An acyl carrier protein is a small, acidic target, and the site in question mixes greasy side chains with carboxylates and loop backbone. A binder has to cover the first without stranding the polar groups around them. Ours is a nanobody, numbered sequentially along its chain, as is the target. Every structure and outcome here is computed, with effects judged by comparing predicted interfaces rather than by measurement.

The target reads: MSYVEAIAQVVSERTGYKAEDITADHTFAELGIDSLDTVELMMALEDVLGFEIELDQAVRTVGELDAFLQGMQG

The starting nanobody, our first reference, reads: EVQLVESGGGLVQPGGSLRLSCAASGYPFSEIGYGWYRQAPGKGREFVAAIDDGGRTLYADSVKGRFTISRDNSKNTVYLQMNSLRAEDTAVYYCAAIIVPDGPIMYWGQGTQVTVSS

This is the structural model for those sequences.
């Protein structure tokens, strides 16, 4: 299962980007995500996905976060 | 790699105060964000407070007005001032480092126990 749409929706709520304009290739740096945004992003994703996220490796892009989340599921 | 050591936990009566400290090393302290999370027995980890490298703060609704996060870059230390403590605040409190430059990642300390009991 891909999480890119869920990530894009959550990111769109914290930035000036529309969810439809966010792609797997976007870096979080390009999207303007800072440390407080990271806290809110993880909390919002946990609520949407229904599991705790332990972000123990750096994820540069939306696609890399998607891959990380897929790895957590199994 | 960031290393985080929490201290300042203990036993306190309802209405009392505690100040938690988190000593950080292994990354330039002034360039990253920090947070406090807590975990009560049988519950998931809960966000408490965060502070970014510019001093902006974020609080969980359950602690707003009672807890204050701060940082002292000269001591490489993050603080959580906890006032008006309640039994519901009993938990292990964890310091977290939130590093963003090469993409977000979080590091966690070992935790410090806070017990609020009469």
């Amino acid at each position: 299962m891909s999480y890119v749409e869920a990530i894009a929706q959550v990111v769109s709520e914290r930035t000036g980007y529309k969810a439809e304009d966010i792609t797997a290739d976007h870096t979080f740096a390009e999207l303007g995500i800072d440390s407080l945004d990271t806290v809110e992003l993880m909390m919002a994703l946990e609520d949407v996905l229904g599991f705790e996220i332990e972000l123990d490796q750096a994820v540069r892009t939306v696609g890399e976060l998607d891959a990380f989340l897929q790895g957590m599921q199994g | 790699e960031v290393q985080l050591v929490e201290s300042g936990g203990g036993l306190v009566q309802p209405g009392g105060s505690l100040r938690l400290s988190c000593a950080a090393s292994g990354y330039p302290f002034s360039e990253i964000g920090y947070g406090w999370y807590r975990q009560a027995p049988g519950k998931g980890r809960e966000f408490v407070a965060a502070i970014d490298d510019g001093g902006r703060t974020l609080y969980a609704d359950s602690v707003k007005g009672r807890f204050t996060i701060s940082r002292d870059n000269s001591k490489n230390t993050v603080y959580l001032q906890m006032n008006s403590l309640r039994a519901e605040d009993t938990a292990v409190y964890y310091c977290a480092a939130i590093i963003v430059p090469d993409g977000p990642i979080m590091y966690w300390g070992q935790g410090t126990q806070v017990t609020v009991s009469s």

The binder's F47, D52, R56 and L58 cover the target's helical stretch from L36 to M43. Its CDR3 loop touches the same helix and runs along target residues L55 to V59, pairing backbone with backbone. Edits are always to the binder, and each mutant is built on the current reference.

We try D53S, T57S and I98P, and predicted binding drops. The binder's I98 had rested on the target's S35, T38 and V39, while the other two positions contributed little contact. Losing it is the natural suspect, though the mutant has no reliable pose to inspect.

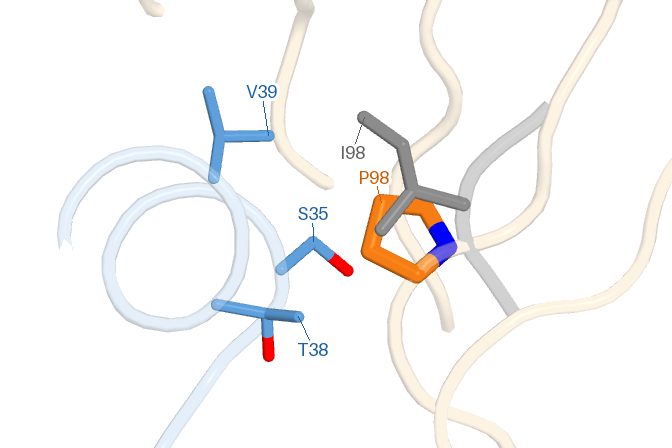
I98P beside target S35, T38 and V39, with the old side chain gray, the new one orange and target residues blue. Each close-up shows one of several predicted models, with close polar atoms joined by dashes; a bond that most other predictions lack is treated as absent in the text.

If G33S, D52S and I105T are tested, they should come out behind the reference. Removing the binder's D52 ought to ease repulsion from target D34, but D52 also touched target L36, and I105 covered target D56 to A58. The placement becomes uncertain, leaving the cause open.

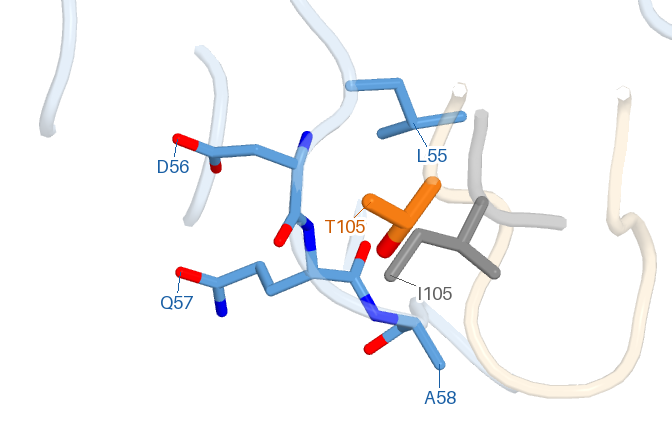
I105T overlaid on the earlier pose, near target L55 to A58.

Together, A50M, I98T and D102Y produce a large predicted loss. Two positions at the edge of contact grow, and position 98 turns polar against the target helix. No convincing complex emerges.

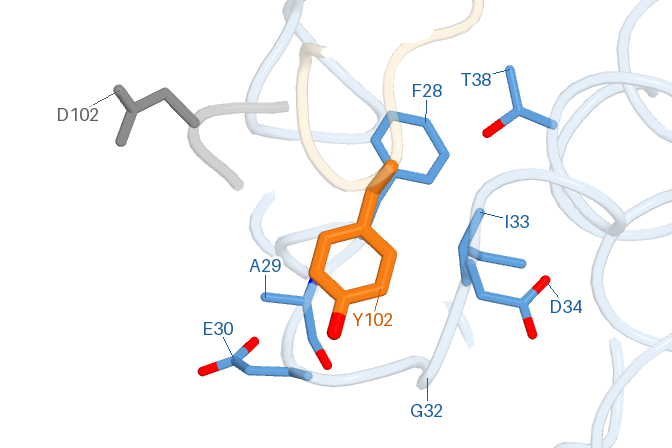
D102Y overlaid on the earlier pose, near target F28, A29 and I33.

We try V100S, G103Y and P104I, and modelled binding rises. The binder's S100 hydrogen-bonds to the backbone of target S35, which valine's side chain cannot do. Y103 lies on target A58 and R60, which glycine only grazed. I104 keeps the backbone bond to target V59 and reaches L55 as well as F28. Elsewhere, binder P101 bonds to target A29, and binder R45 pairs with target E46. The credit cannot be divided, and all three edits enter the reference.

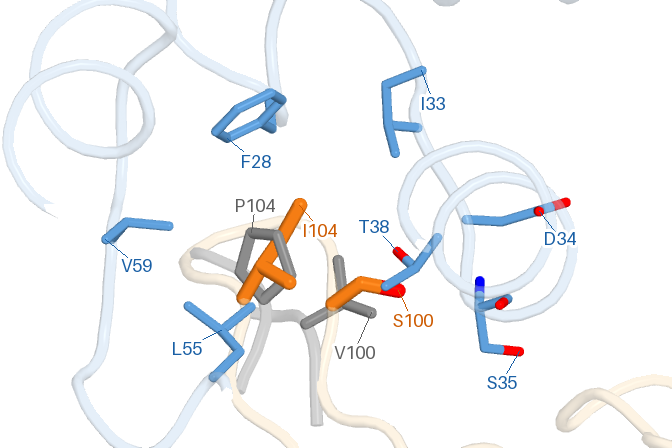
P104I and V100S among target F28, S35, L55 and V59.

D53S, I105T and M106F should come out ahead of that reference. The binder's F106 settles against target T38, M42 and L55, a largely nonpolar patch well suited to a ring, where methionine offered a backbone bond. T105 trades packing for a hydrogen bond to the backbone of target Q57. S53 makes no lasting contact, and the R45 salt bridge disappears. We carry all three forward, noting that two of them appeared earlier in losing combinations.

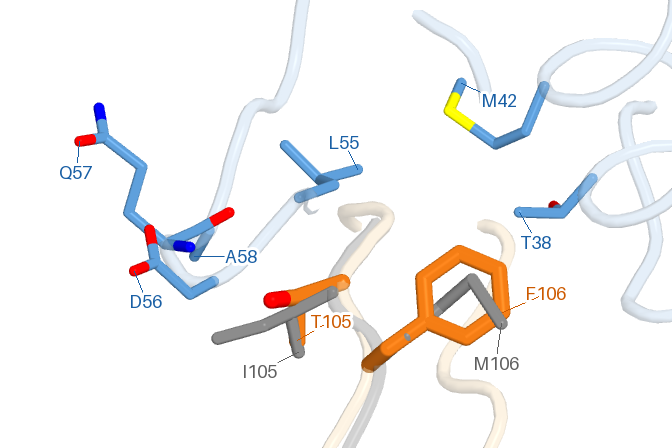
I105T and M106F beside target T38, M42, L55 and Q57.

Introducing D102E, Y103D and T105M produces a large predicted loss. Position 103 no longer covers target R60, even though aspartate complements its charge. Methionine packs along target D56 to A58 but gives up threonine's hydrogen bond, and binder I104 slips off target L55.

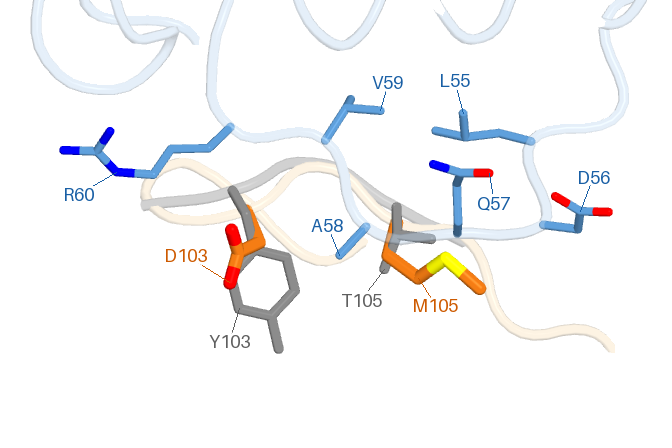
T105M and Y103D along target L55 to R60.

With S100V, I104G and T105I, computed binding falls sharply and the pose shifts. The binder's I105 takes over the contacts of I104 with target F28, T38, L55 and V59, which suggests that this hollow draws in a hydrophobic side chain. Meanwhile, the binder's holds on target A29 and, through position 100, on S35 are lost.

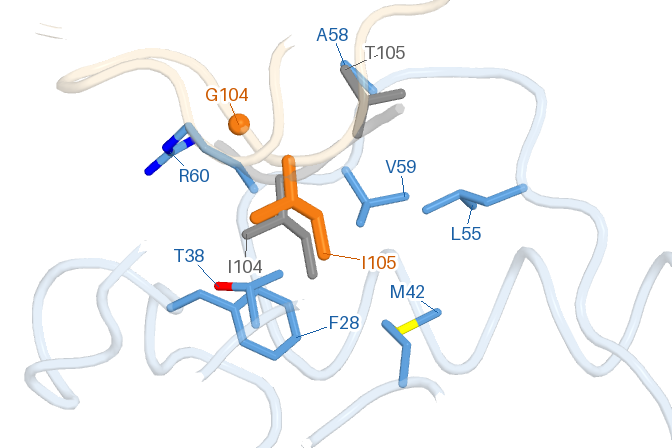
I104G and T105I near target F28, T38, L55 and V59.

D52P, R56H and L58I should land far behind the reference. These CDR2 edits remove the like-charge approach to target D34, but also R56's salt bridge to it. Positions 52 and 56 loosen on target L36, and position 58 leaves target E40. The lost contacts apparently outweigh any relief.

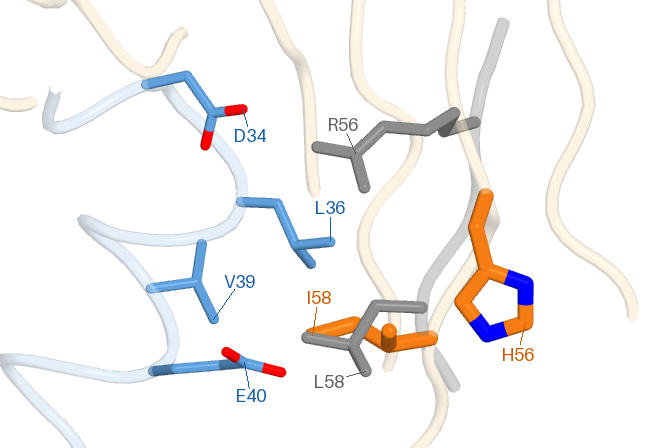
L58I and R56H near target D34, L36 and E40.

D52Q, L58F and S100F produce a large modelled loss. All three enlarge side chains already touching the target between D34 and E40, and phenylalanine cannot make serine's hydrogen bond. Crowding is plausible, but there is no dependable pose to confirm it.

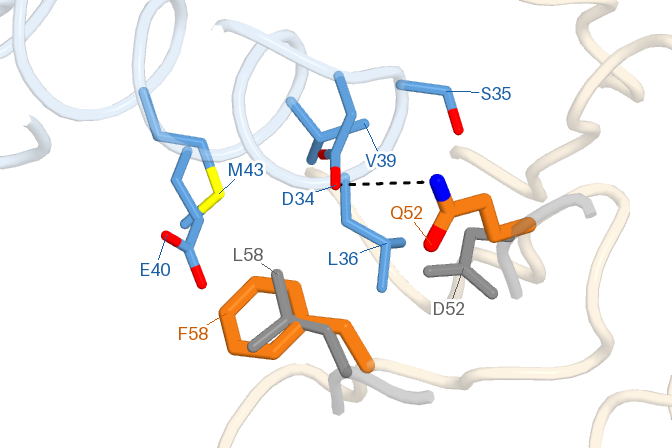
L58F and D52Q beside target D34, L36 and E40.

We try D52E, I104Y and F106L, and predicted binding plunges. Tyrosine may be too large or polar for the hollow by target F28, and leucine offers less surface for target M42. This too is inference, since the binder finds no clear placement.

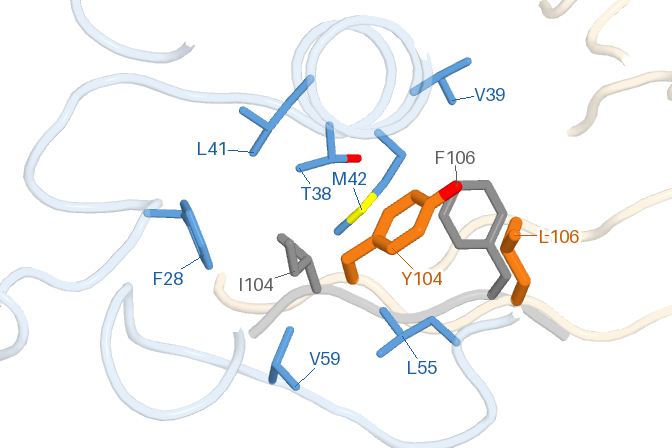
I104Y and F106L among target F28, T38, M42 and L55.

A50I, I98Q and Y103E should finish well behind the reference. Polar side chains replace the isoleucine on target V39 and the ring on target R60, while position 50 grows. The docking is again too uncertain to separate these effects.

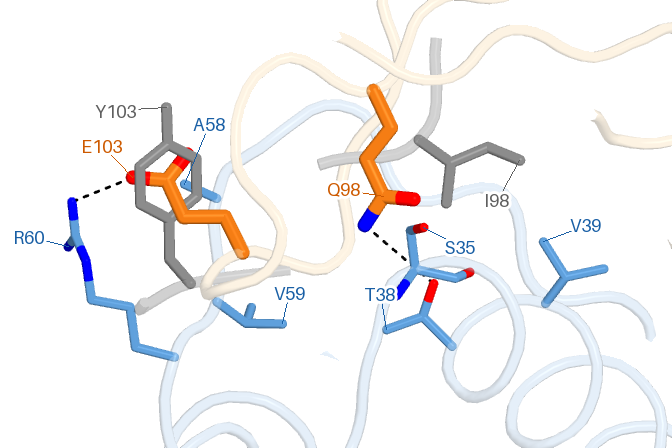
Y103E and I98Q near target T38, V39, A58 and R60.

P101W, I104L and T105Y produce a predicted loss. Tryptophan gives up the backbone bond to target A29, leucine misses target L55, and tyrosine replaces the bond to target Q57 with packing. A new salt bridge from binder D102 to target R60 does not make up the difference.

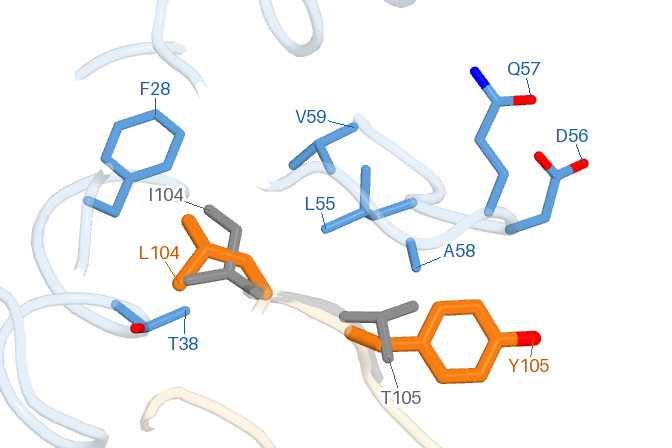
I104L and T105Y beside target F28, L55, Q57 and V59.

We try A50G, Y103G and T105S, and modelled binding drops steeply. Everything shrinks: position 103 now only brushes target R60, and the contact with target A29 goes. Serine keeps a hydroxyl yet makes no bond to target Q57, so having the right group is apparently not enough.

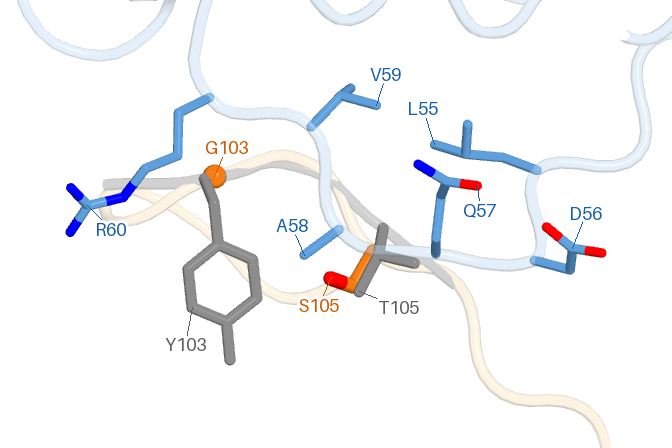
T105S and Y103G along target Q57 to R60.

S100V, P101F and T105I should come out far behind. Valine and isoleucine still touch the target, but the hydrogen bonds to its S35 and Q57 backbone vanish, as does position 101's bond to A29. Nonpolar contact seems a poor substitute at these spots.

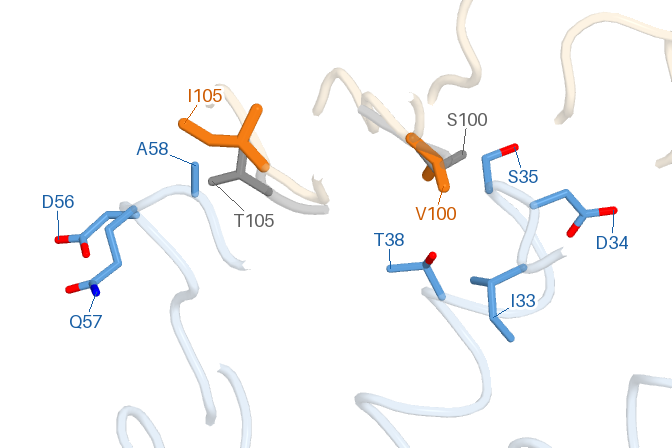
S100V and T105I near target D34, S35, Q57 and A58.

L58F, D102M and I104S produce a large computed loss, with no trustworthy pose. Serine is small and polar where isoleucine met target F28, L55 and V59. That is a likely cost, although L58F also figured in an earlier loss.

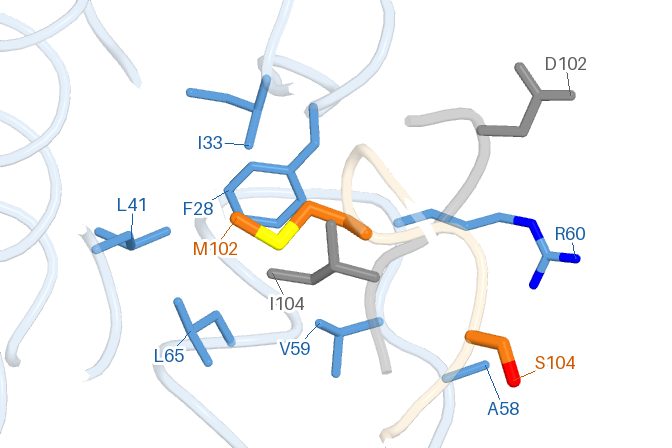
I104S and D102M overlaid on the earlier pose, near target F28, V59 and R60.

We try L58N and Y103N, and predicted binding falls a long way. N58 gains a hydrogen bond to target E40 but leaves target L36, and N103 keeps target A58 but leaves R60. Binder S100 even adds a bond to target D34. New hydrogen bonds, it seems, need not repay lost packing.

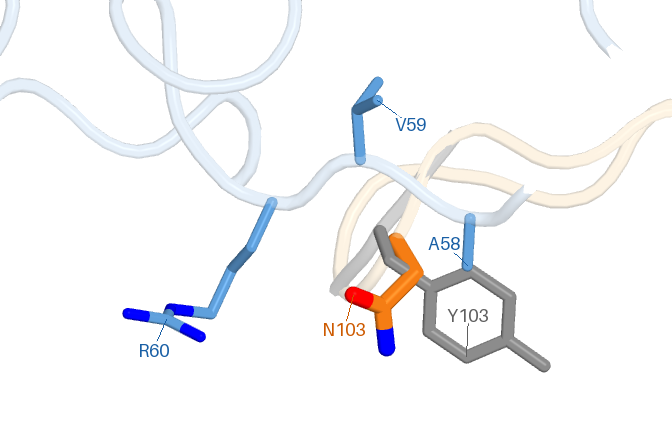
Y103N beside target A58, V59 and R60.

P101G and T105R should come out ahead of the reference. The binder's R105 packs along target D56, Q57 and A58 and hydrogen-bonds to the backbone of D56, combining what isoleucine and threonine did separately. Its charge may also suit this acidic surface, though no salt bridge appears. G101 gives up the bond to target A29, so that bond is dispensable here, while binder S100 and F106 add contacts with target S35 and V39. Both edits are kept.

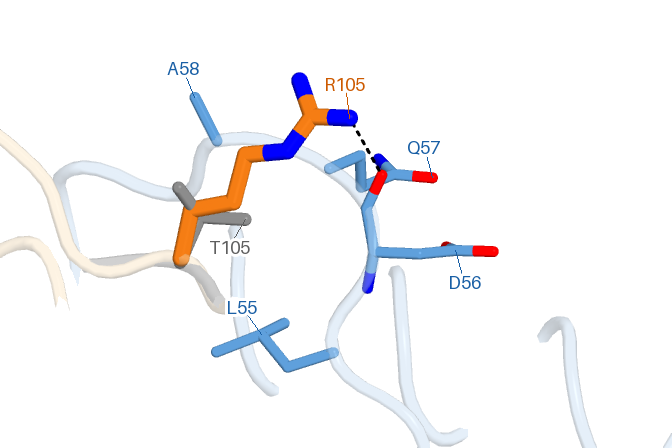
T105R along target L55 to A58.

This is the best design overall, predicted to bind far better than the start, with a confidently modelled interface. It carries D53S, V100S, P101G, G103Y, P104I, I105R and M106F.

Its sequence reads: EVQLVESGGGLVQPGGSLRLSCAASGYPFSEIGYGWYRQAPGKGREFVAAIDSGGRTLYADSVKGRFTISRDNSKNTVYLQMNSLRAEDTAVYYCAAIISGDYIRFYWGQGTQVTVSS

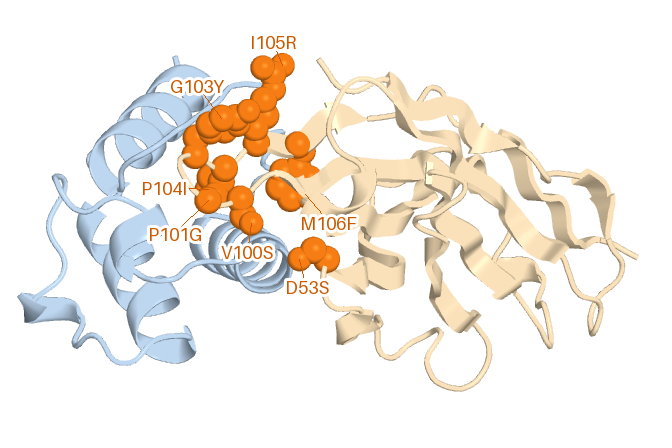
The whole final complex, target pale blue and binder pale orange, with side chains that differ from the start as orange spheres.

So what does this target want? Edits always came in groups, so single preferences remain inferences. The predictions favor a CDR3 that pairs with the backbone of target L55 and V59 and fills the nonpolar surface nearby: isoleucine at binder position 104 against F28, L55 and V59, phenylalanine at 106 against T38, V39 and M42, and isoleucine at 98 on the helix. Around that core, they favor tyrosine at 103 over target A58 and R60, and side chains that hydrogen-bond to target backbone, namely serine at 100 and arginine, or earlier threonine, at 105.

The best design also keeps binder F47 on target V39 and M43, and D52, R56 and L58 along L36 and E40. Every mutant altering D52 is predicted to be worse, despite its like-charged neighbor. The predictions argue against bulky rings at 100 and 101, against shrinking 103 or 104, and against trading established packing for a polar group merely because a partner lies close by.